# Mutating a nanobody against an ArsR/SmtB transcription factor

The surface this nanobody covers is made of helices and their neighboring loops, with charged side chains scattered among small and hydrophobic ones. It belongs to an ArsR/SmtB family transcription factor from Neorhizobium galegae. Every structure here, and every gain, loss or lack of effect, is a computed estimate rather than a measurement.

Target: MTREFTFNAEKALARLELMSHPARYQVLEMVSGRELDVKTLVAAVGLKQSALSQHLKKLRDAGLVETRRDRQTIFYSCRDEAVGKILKTLSSLRSLRRIRS

Starting nanobody: QVQLVESGGGLVQAGGSLRLSCTASGYDLDFYNLAWYRQAPGKERELVAAISISGFPAYADSVKGRFTISRDNTKNTVSLQMDSLKPEDTAVYYCNAIRYTSDGPDAYSFWGQGTQVTVSS

Here is the predicted structure of the unmutated complex.
Amino acid sequence: MTREFTFNAEKALARLELMSHPARYQVLEMVSGRELDVKTLVAAVGLKQSALSQHLKKLRDAGLVETRRDRQTIFYSCRDEAVGKILKTLSSLRSLRRIRS
Amino acid sequence: QVQLVESGGGLVQAGGSLRLSCTASGYDLDFYNLAWYRQAPGKERELVAAISISGFPAYADSVKGRFTISRDNTKNTVSLQMDSLKPEDTAVYYCNAIRYTSDGPDAYSFWGQGTQVTVSS
């Protein structure tokens, strides 16, 4: 049983919508290139744990983050290729803003 | 390619403070997620603090409230202010820079040579 990917505008738009929320954007930026456990993410984002858990579920269900369990600890990471490219592109735009300020 | 140079380590009494600094040459740190790791004798290297490209900090539970990570992209540096130091903080501290990658199993990960921090009681 082999799935083949083709471009799907609905999937692309869903990814962008998920990334646009400040808490989810912060999570994705923080866990690109390294993993962080849930306790660290809760503290870093500054939301109630239940609110952050809802955001993490949305990212997980959409496949934008992966989890790794080590005993009672859950680690999150992002290895999504499209997210990585979007984050890299957005970071390059910061150089242009530096000129304006 | 990227060269990371650490400074600020040393010997300090418990309860004291140190400020570690890491300066990069060869590339702008603007495009890097930055972190400090530490390794004590007989232990594995562990994350101490991380700071994302946009400046979102994260801390290991053992240092939260005592350590502060910051970055200054105009000086191409990442710093770790360490307050209320404990003997358990004794370790070699390493500066780390990682680029976003979508292509390979390994991110471009660059490490400094490390700086010793020793906290005496």
């Amino acid at each position: 049983m082999t799935r083949e990917f083709t471009f799907n505008a609905e999937k692309a738009l869903a990814r962008l919508e998920l990334m646009s929320h400040p808490a989810r954007y912060q999570v994705l930026e923080m866990v690109s290139g390294r993993e962080l456990d849930v306790k660290t993410l809760v503290a870093a984002v500054g939301l109630k744990q239940s609110a952050l858990s809802q955001h993490l579920k949305k990212l997980r269900d959409a496949g934008l983050v992966e989890t790794r369990r080590d005993r009672q600890t859950i680690f999150y990471s992002c290895r999504d290729e499209a997210v990585g490219k979007i984050l890299k592109t957005l970071s390059s735009l910061r150089s242009l803003r530096r000129i304006r300020s | 390619q990227v060269q990371l140079v650490e400074s600020g380590g040393g010997l300090v009494q418990a309860g004291g403070s140190l400020r570690l600094s890491c300066t990069a040459s060869g590339y702008d740190l603007d495009f890097y997620n930055l972190a400090w790791y530490r390794q004590a004798p007989g232990k594995e290297r562990e994350l101490v603090a991380a700071i994302s490209i946009s400046g979102f900090p994260a801390y290991a539970d053992s240092v939260k409230g005592r350590f502060t990570i910051s970055r200054d992209n105009t000086k191409n540096t990442v710093s770790l202010q360490m307050d209320s130091l404990k003997p358990e903080d004794t370790a070699v501290y390493y500066c780390n820079a990682i680029r976003y990658t979508s292509d390979g199993p390994d991110a471009y990960s660059f490490w400094g040579q490390g700086t010793q921090v020793t906290v005496s009681s």

Numbering is sequential along each chain, with no antibody scheme. Mutations are always in the binder, and each design is compared with the parent sequence, the best one so far.

Design 1. I98→V/Y100→L changes CDR3, where I98 rests on the target's G33 and R34, and Y100 on its S32, L87 and K88. The calculation strongly disfavors the pair and finds no reliable binding pose. Leucine may be too short to replace the tyrosine ring, though the two mutations are not separated here.

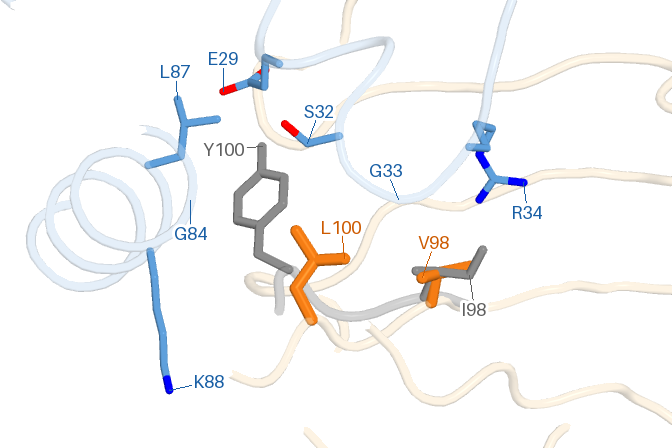
Y100→L and I98→V on the parent's pose near target S32, G33, R34 and K88, with old side chains gray, new ones orange and target residues blue. Dashes in these pictures mark polar contacts in a single prediction; the description keeps to bonds found in a majority of the models.

Design 2. In N33→R/S102→T, the CDR1 asparagine hydrogen-bonds to the backbone of target E29 and S32, while the CDR3 serine lies against target E81 and K85. The design ranks far lower, and its placement is uncertain. A long arginine probably cannot reproduce the short amide's bonds.

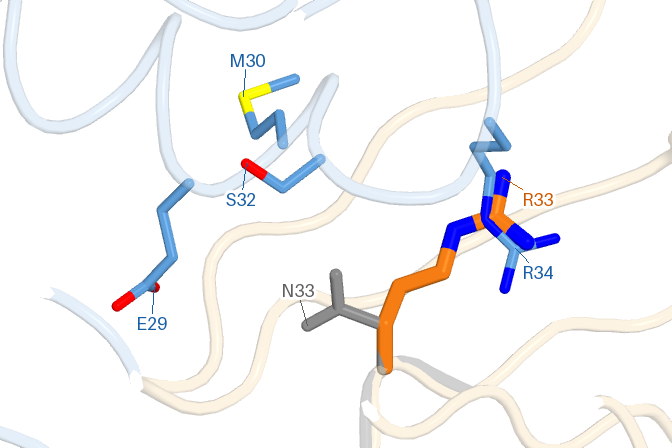
N33→R, overlaid on the parent's pose, with target E29, M30, S32 and R34.

Design 3. S54→Y/Y100→L replaces a CDR2 serine that bonds to target E29 through both backbone and side chain, along with the tyrosine beside target L87 and K88. It is predicted to be highly deleterious. No dependable complex emerges, perhaps because both sites lose their fit.

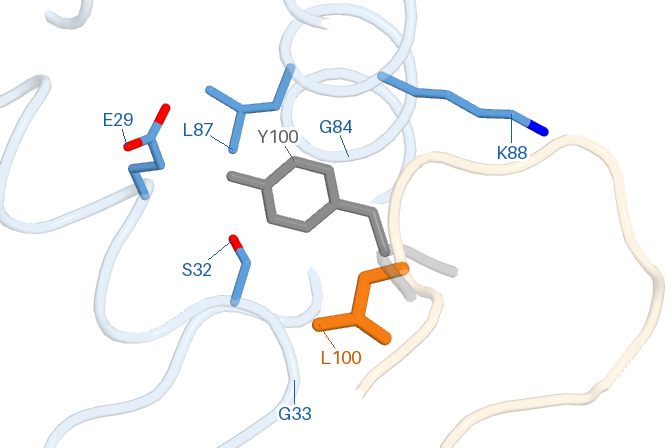
Y100→L in the parent's pose, beside target S32, L87 and K88.

Design 4. G55→E/R99→Q alters a CDR2 glycine with no lasting target contact and a CDR3 arginine close to target K88. This is predicted to stabilize the complex and becomes the parent sequence. E55 forms a salt bridge with target R94, and neutral Q99 only grazes K88. Added attraction and relieved repulsion could both contribute.

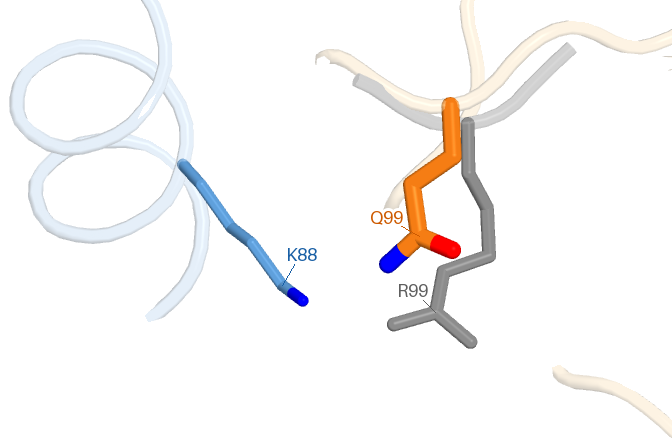
R99→Q next to target K88.

Design 5. A50→H/S102→K enlarges a CDR2 alanine that brushes target R34 and the serine against target E81. The combination is expected to hurt badly, and the model cannot place the binder with confidence. Lysine beside glutamate looks attractive, but either larger side chain may lack room.

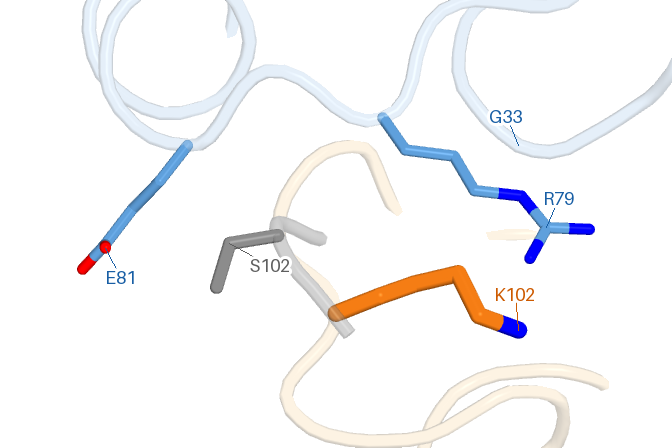
S102→K, superimposed on the parent's pose, with target G33, R79 and E81.

Design 6. I53→L/A58→P lies within CDR2. I53 sits against target S91 and bonds through its backbone to target R94, while A58 lightly touches the target's M30, L36, T40 and A44. The design ranks much lower, with no trustworthy pose. Proline's rigidity or leucine's different branching might distort this segment.

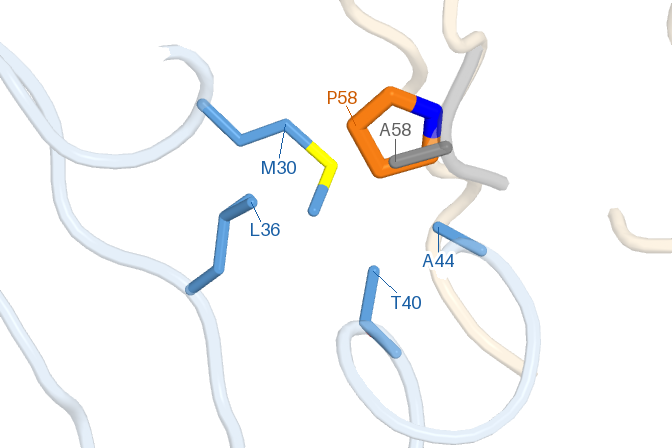
A58→P among target M30, L36, T40 and A44.

Design 7. S52→A/S102→R removes a CDR2 hydroxyl bonded to target E29 and lengthens the side chain at target E81. The calculation weighs heavily against it and leaves the binding mode unresolved. Alanine cannot supply that hydrogen bond, and arginine may crowd a site suited to serine.

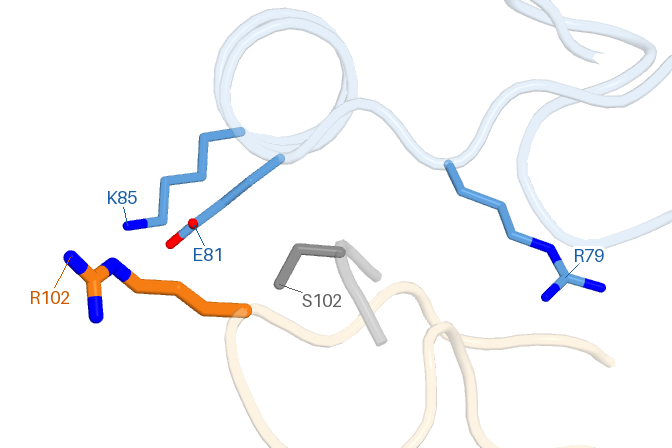
S102→R, placed on the parent's pose, near target R79, E81 and K85.

Design 8. N96→L/I98→L changes CDR3 residues that both meet target R34, N96 by a hydrogen bond and I98 by packing that extends to target G33. It is predicted to destabilize the complex severely, and no convincing pose remains. Leucine offers the arginine no hydrogen-bond acceptor, a plausible cause.

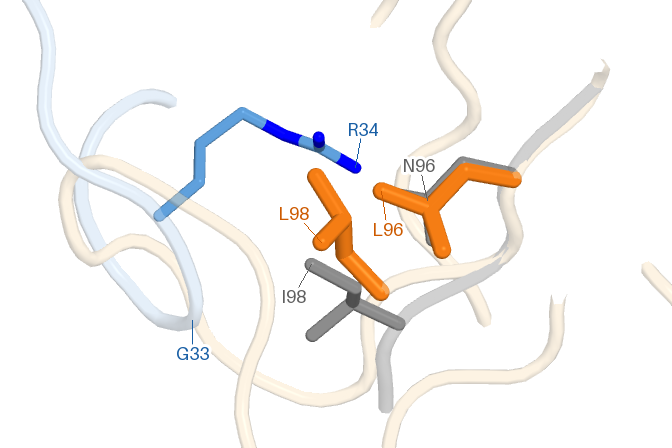
I98→L and N96→L on the parent's pose, facing target G33 and R34.

Design 9. S52→T/T101→P adds a methyl group to the serine at target E29 and replaces a CDR3 threonine with no consistent contact. The calculation favors this design, which becomes the parent sequence. T52 packs against target E29 and M30, contacts that binder F56 gives up, and P101 meets target S32 and R79. Binder S102, P105 and A107 also gain packing on target K85, R79 and G33, respectively. Proline may hold CDR3 in a helpful shape, though T52 could share the credit.

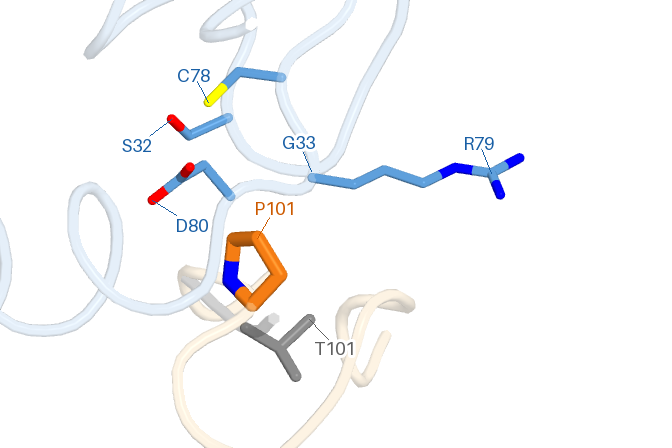
T101→P with target S32, G33, C78, R79 and D80.

Design 10. L34→F/I98→Y puts aromatic rings in place of a CDR1 leucine that skims target R34 and the isoleucine on target G33 and R34. The design ranks lower. Both rings keep the old contacts and binder F56 regains target E29, but binder N33 loses its hydrogen bonds to target E29 and R34. The added bulk may push CDR1 out of position.

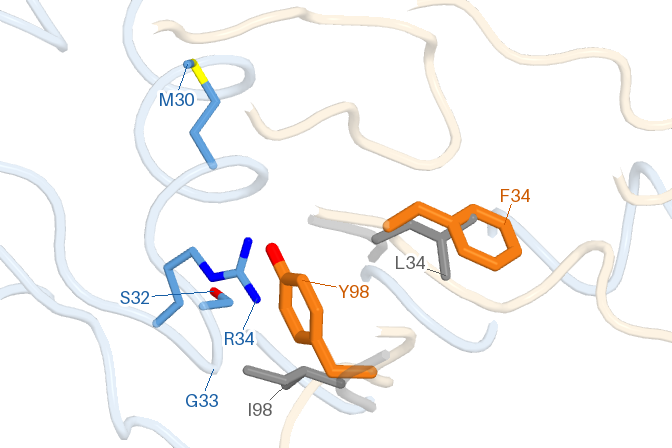
I98→Y and L34→F beside target M30, S32, G33 and R34.

Design 11. F31→Y/T52→I modifies a CDR1 ring touching target S92 and the threonine against target E29 and M30. This is predicted to be very deleterious, with no credible pose. Like alanine earlier, isoleucine leaves position 52 without a hydroxyl near the glutamate, although Y31 may also matter.

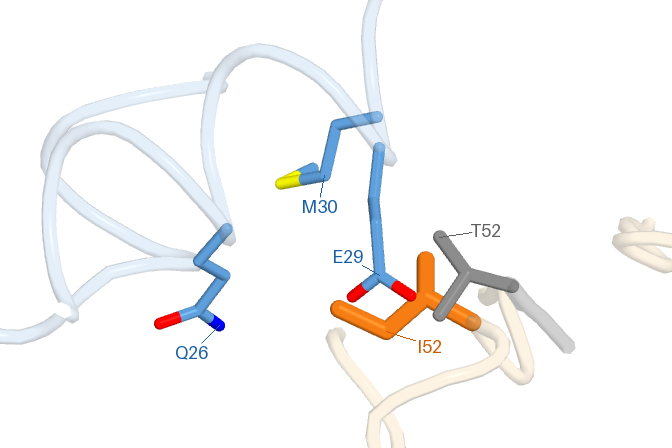
T52→I near target Q26, E29 and M30.

Design 12. F56→T/P101→E exchanges the CDR2 ring on target Q26 and the proline on target S32 and R79. The pair is expected to hurt. T56 makes only glancing contacts, and E101 just reaches target K88. Binder S102, G104 and P105 lose their hold on target K85, E81 and R79, suggesting that CDR3 sits less well without the proline.

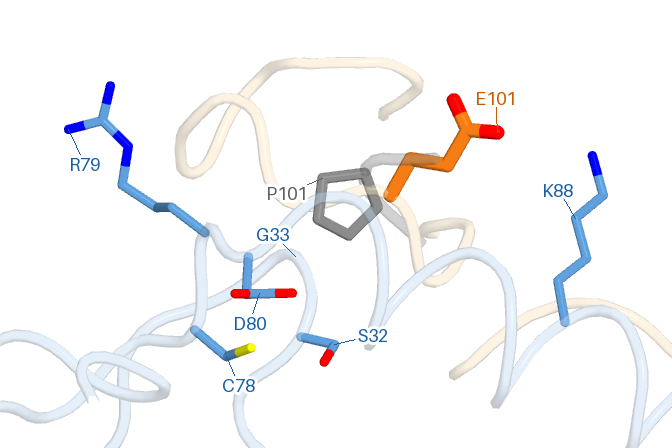
P101→E with target S32, R79, D80 and K88.

Design 13. Y100→L/P101→R replaces that proline and the adjacent tyrosine, which now hydrogen-bonds to target E29 and packs against its S32, G84, L87 and K88. The calculation sharply disfavors the design and cannot settle on a pose. All three designs with L100 fare this way, implicating the tyrosine's loss, though each has a second mutation.

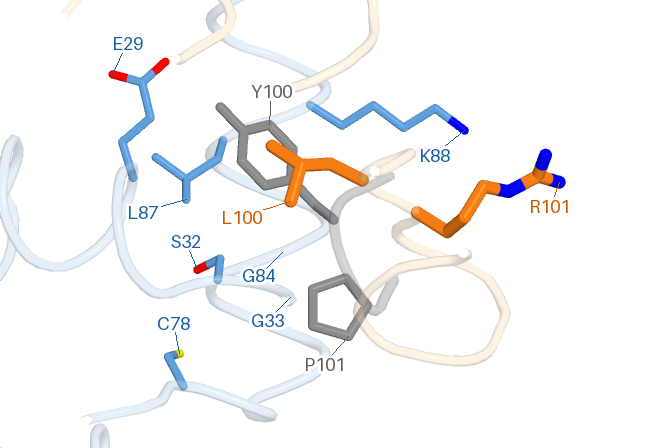
Y100→L and P101→R, overlaid on the parent's pose, near target E29, S32, L87 and K88.

Design 14. S54→H/P105→Y swaps the serine bonded to target E29 and a CDR3 proline resting on target R79. It ranks far lower. H54 still bonds to E29 and adds packing on target Y25 and R94, but the backbone bond disappears. Y105 finds no stable partner, and target G33 trades binder A107 for P101. The extra packing apparently cannot offset the lost backbone bond, the altered CDR3, or both.

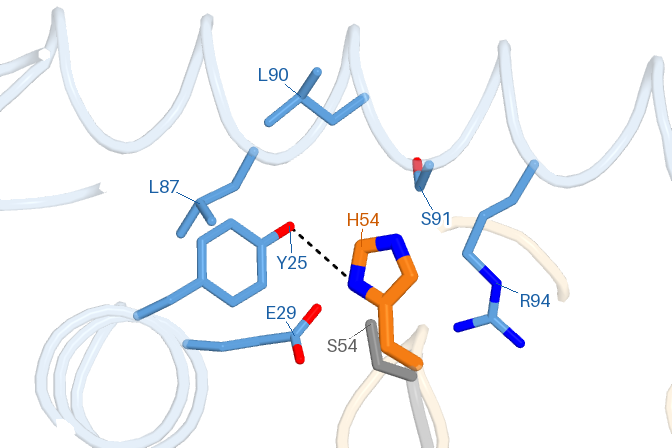
S54→H among target Y25, E29, S91 and R94.

Design 15. F56→V/I98→K shrinks the side chain on target Q26 and introduces a charge where isoleucine meets target G33 and R34. A large destabilization is predicted, and the binder's position is uncertain. Lysine could repel R34, while valine offers less packing surface than phenylalanine.

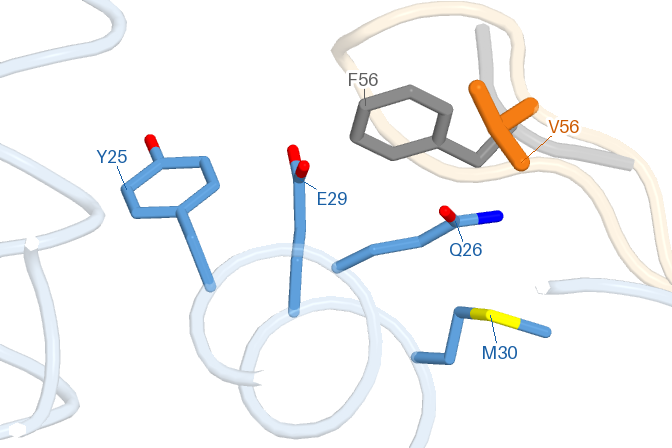
F56→V in the parent's pose, with target Y25, Q26, E29 and M30.

Design 16. F31→P/I98→V removes the ring on target S92 and trims the isoleucine on target G33 and R34. It is predicted to be beneficial and becomes the parent sequence. V98 retains both contacts, while P31 has no persistent partner, so the contacts do not explain the gain. Valine's acceptance here points further toward Y100→L as the trouble in design 1.

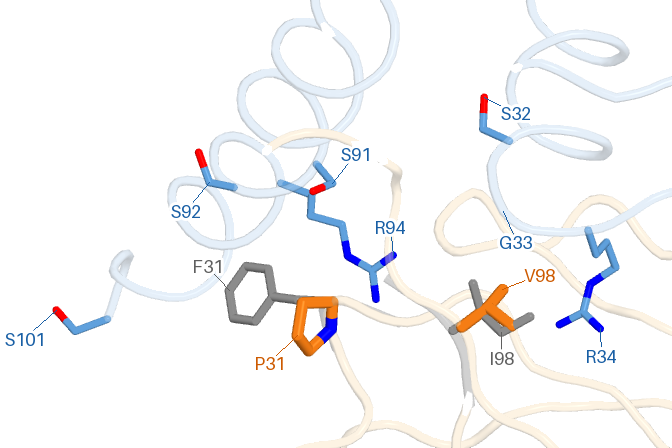
I98→V and F31→P with target G33, R34, S91 and S92.

Design 17. F56→Q/V98→M changes the ring on target Q26 and the valine on target G33 and R34. The calculation disfavors it. Q56 bonds to the backbone of target A44, and M98 extends its packing to target S32, but binder N33 and Y100 both lose hydrogen bonds to target E29. The new contacts may come at the cost of more valuable ones.

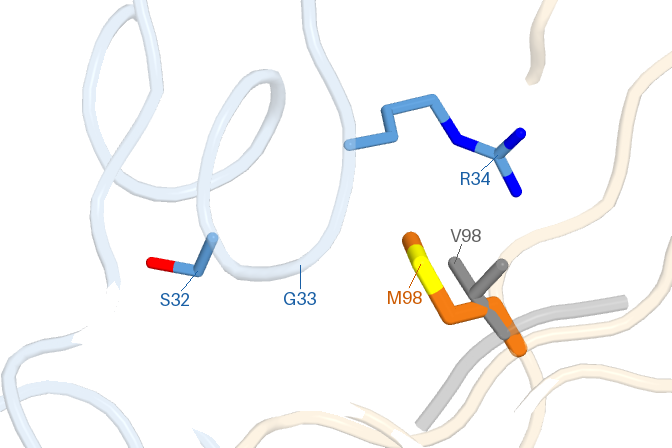
V98→M against target S32, G33 and R34.

Design 18. Y59→W/Y100→E replaces a CDR2 tyrosine at the edge of target T40 and the tyrosine spanning target E29 to K88. It is expected to hurt greatly. W59 stays peripheral, while E100 only brushes target G84 and K88. Losing the ring's packing and its bond to E29 is the likely cause.

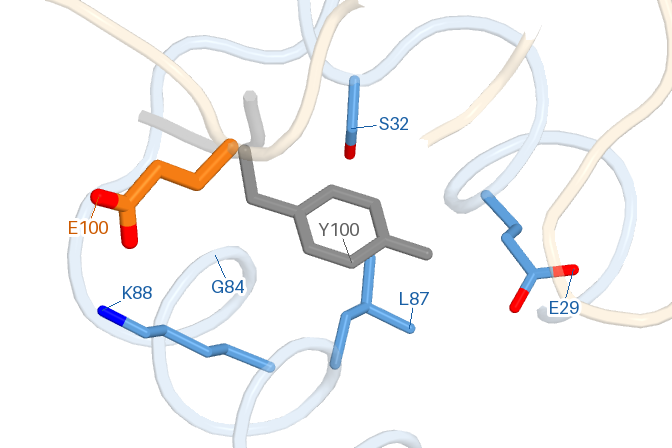
Y100→E with target E29, S32, G84, L87 and K88.

The best design overall is design 16, which carries F31→P/S52→T/G55→E/I98→V/R99→Q/T101→P. It ranks far higher than the starting nanobody, and its interface is predicted with confidence.

Final nanobody: QVQLVESGGGLVQAGGSLRLSCTASGYDLDPYNLAWYRQAPGKERELVAAITISEFPAYADSVKGRFTISRDNTKNTVSLQMDSLKPEDTAVYYCNAVQYPSDGPDAYSFWGQGTQVTVSS

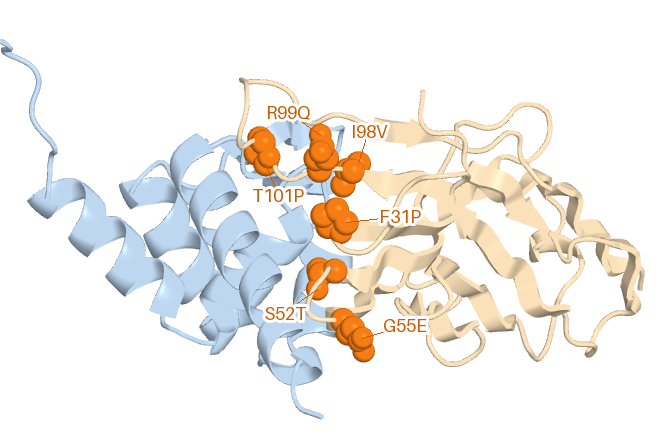
The whole final complex, with the target pale blue, the binder pale orange and side chains that differ from the start as orange spheres.

The predictions favor a binder that surrounds target E29 with hydrogen bonds: an amide at position 33 for its backbone, small hydroxyl residues at 52 and 54, and tyrosine at 100, which also covers target L87 and K88. At target R34, they favor polar partners, binder Y37 and N96, beside a compact, branched hydrophobic residue at 98. Binder I53 and F56 supply packing on target S91 and Q26.

Along CDR3, the favored pattern is proline at 101 and 105 with a small serine at 102. Binder D61, D103 and D106 form modelled salt bridges with target K39, K88 and R79, respectively. Glutamate at 55 and neutral glutamine at 99 are favored together, although the E55 bridge is not among the final contacts.

Because mutations come in pairs, individual preferences remain inferences. The calculations argue against losing the tyrosine at 100, the ring at 56 or the hydroxyl at 52, against bulk at 54, 98 or 102, and against new contacts that cost the hydrogen bonds around target E29 and R34.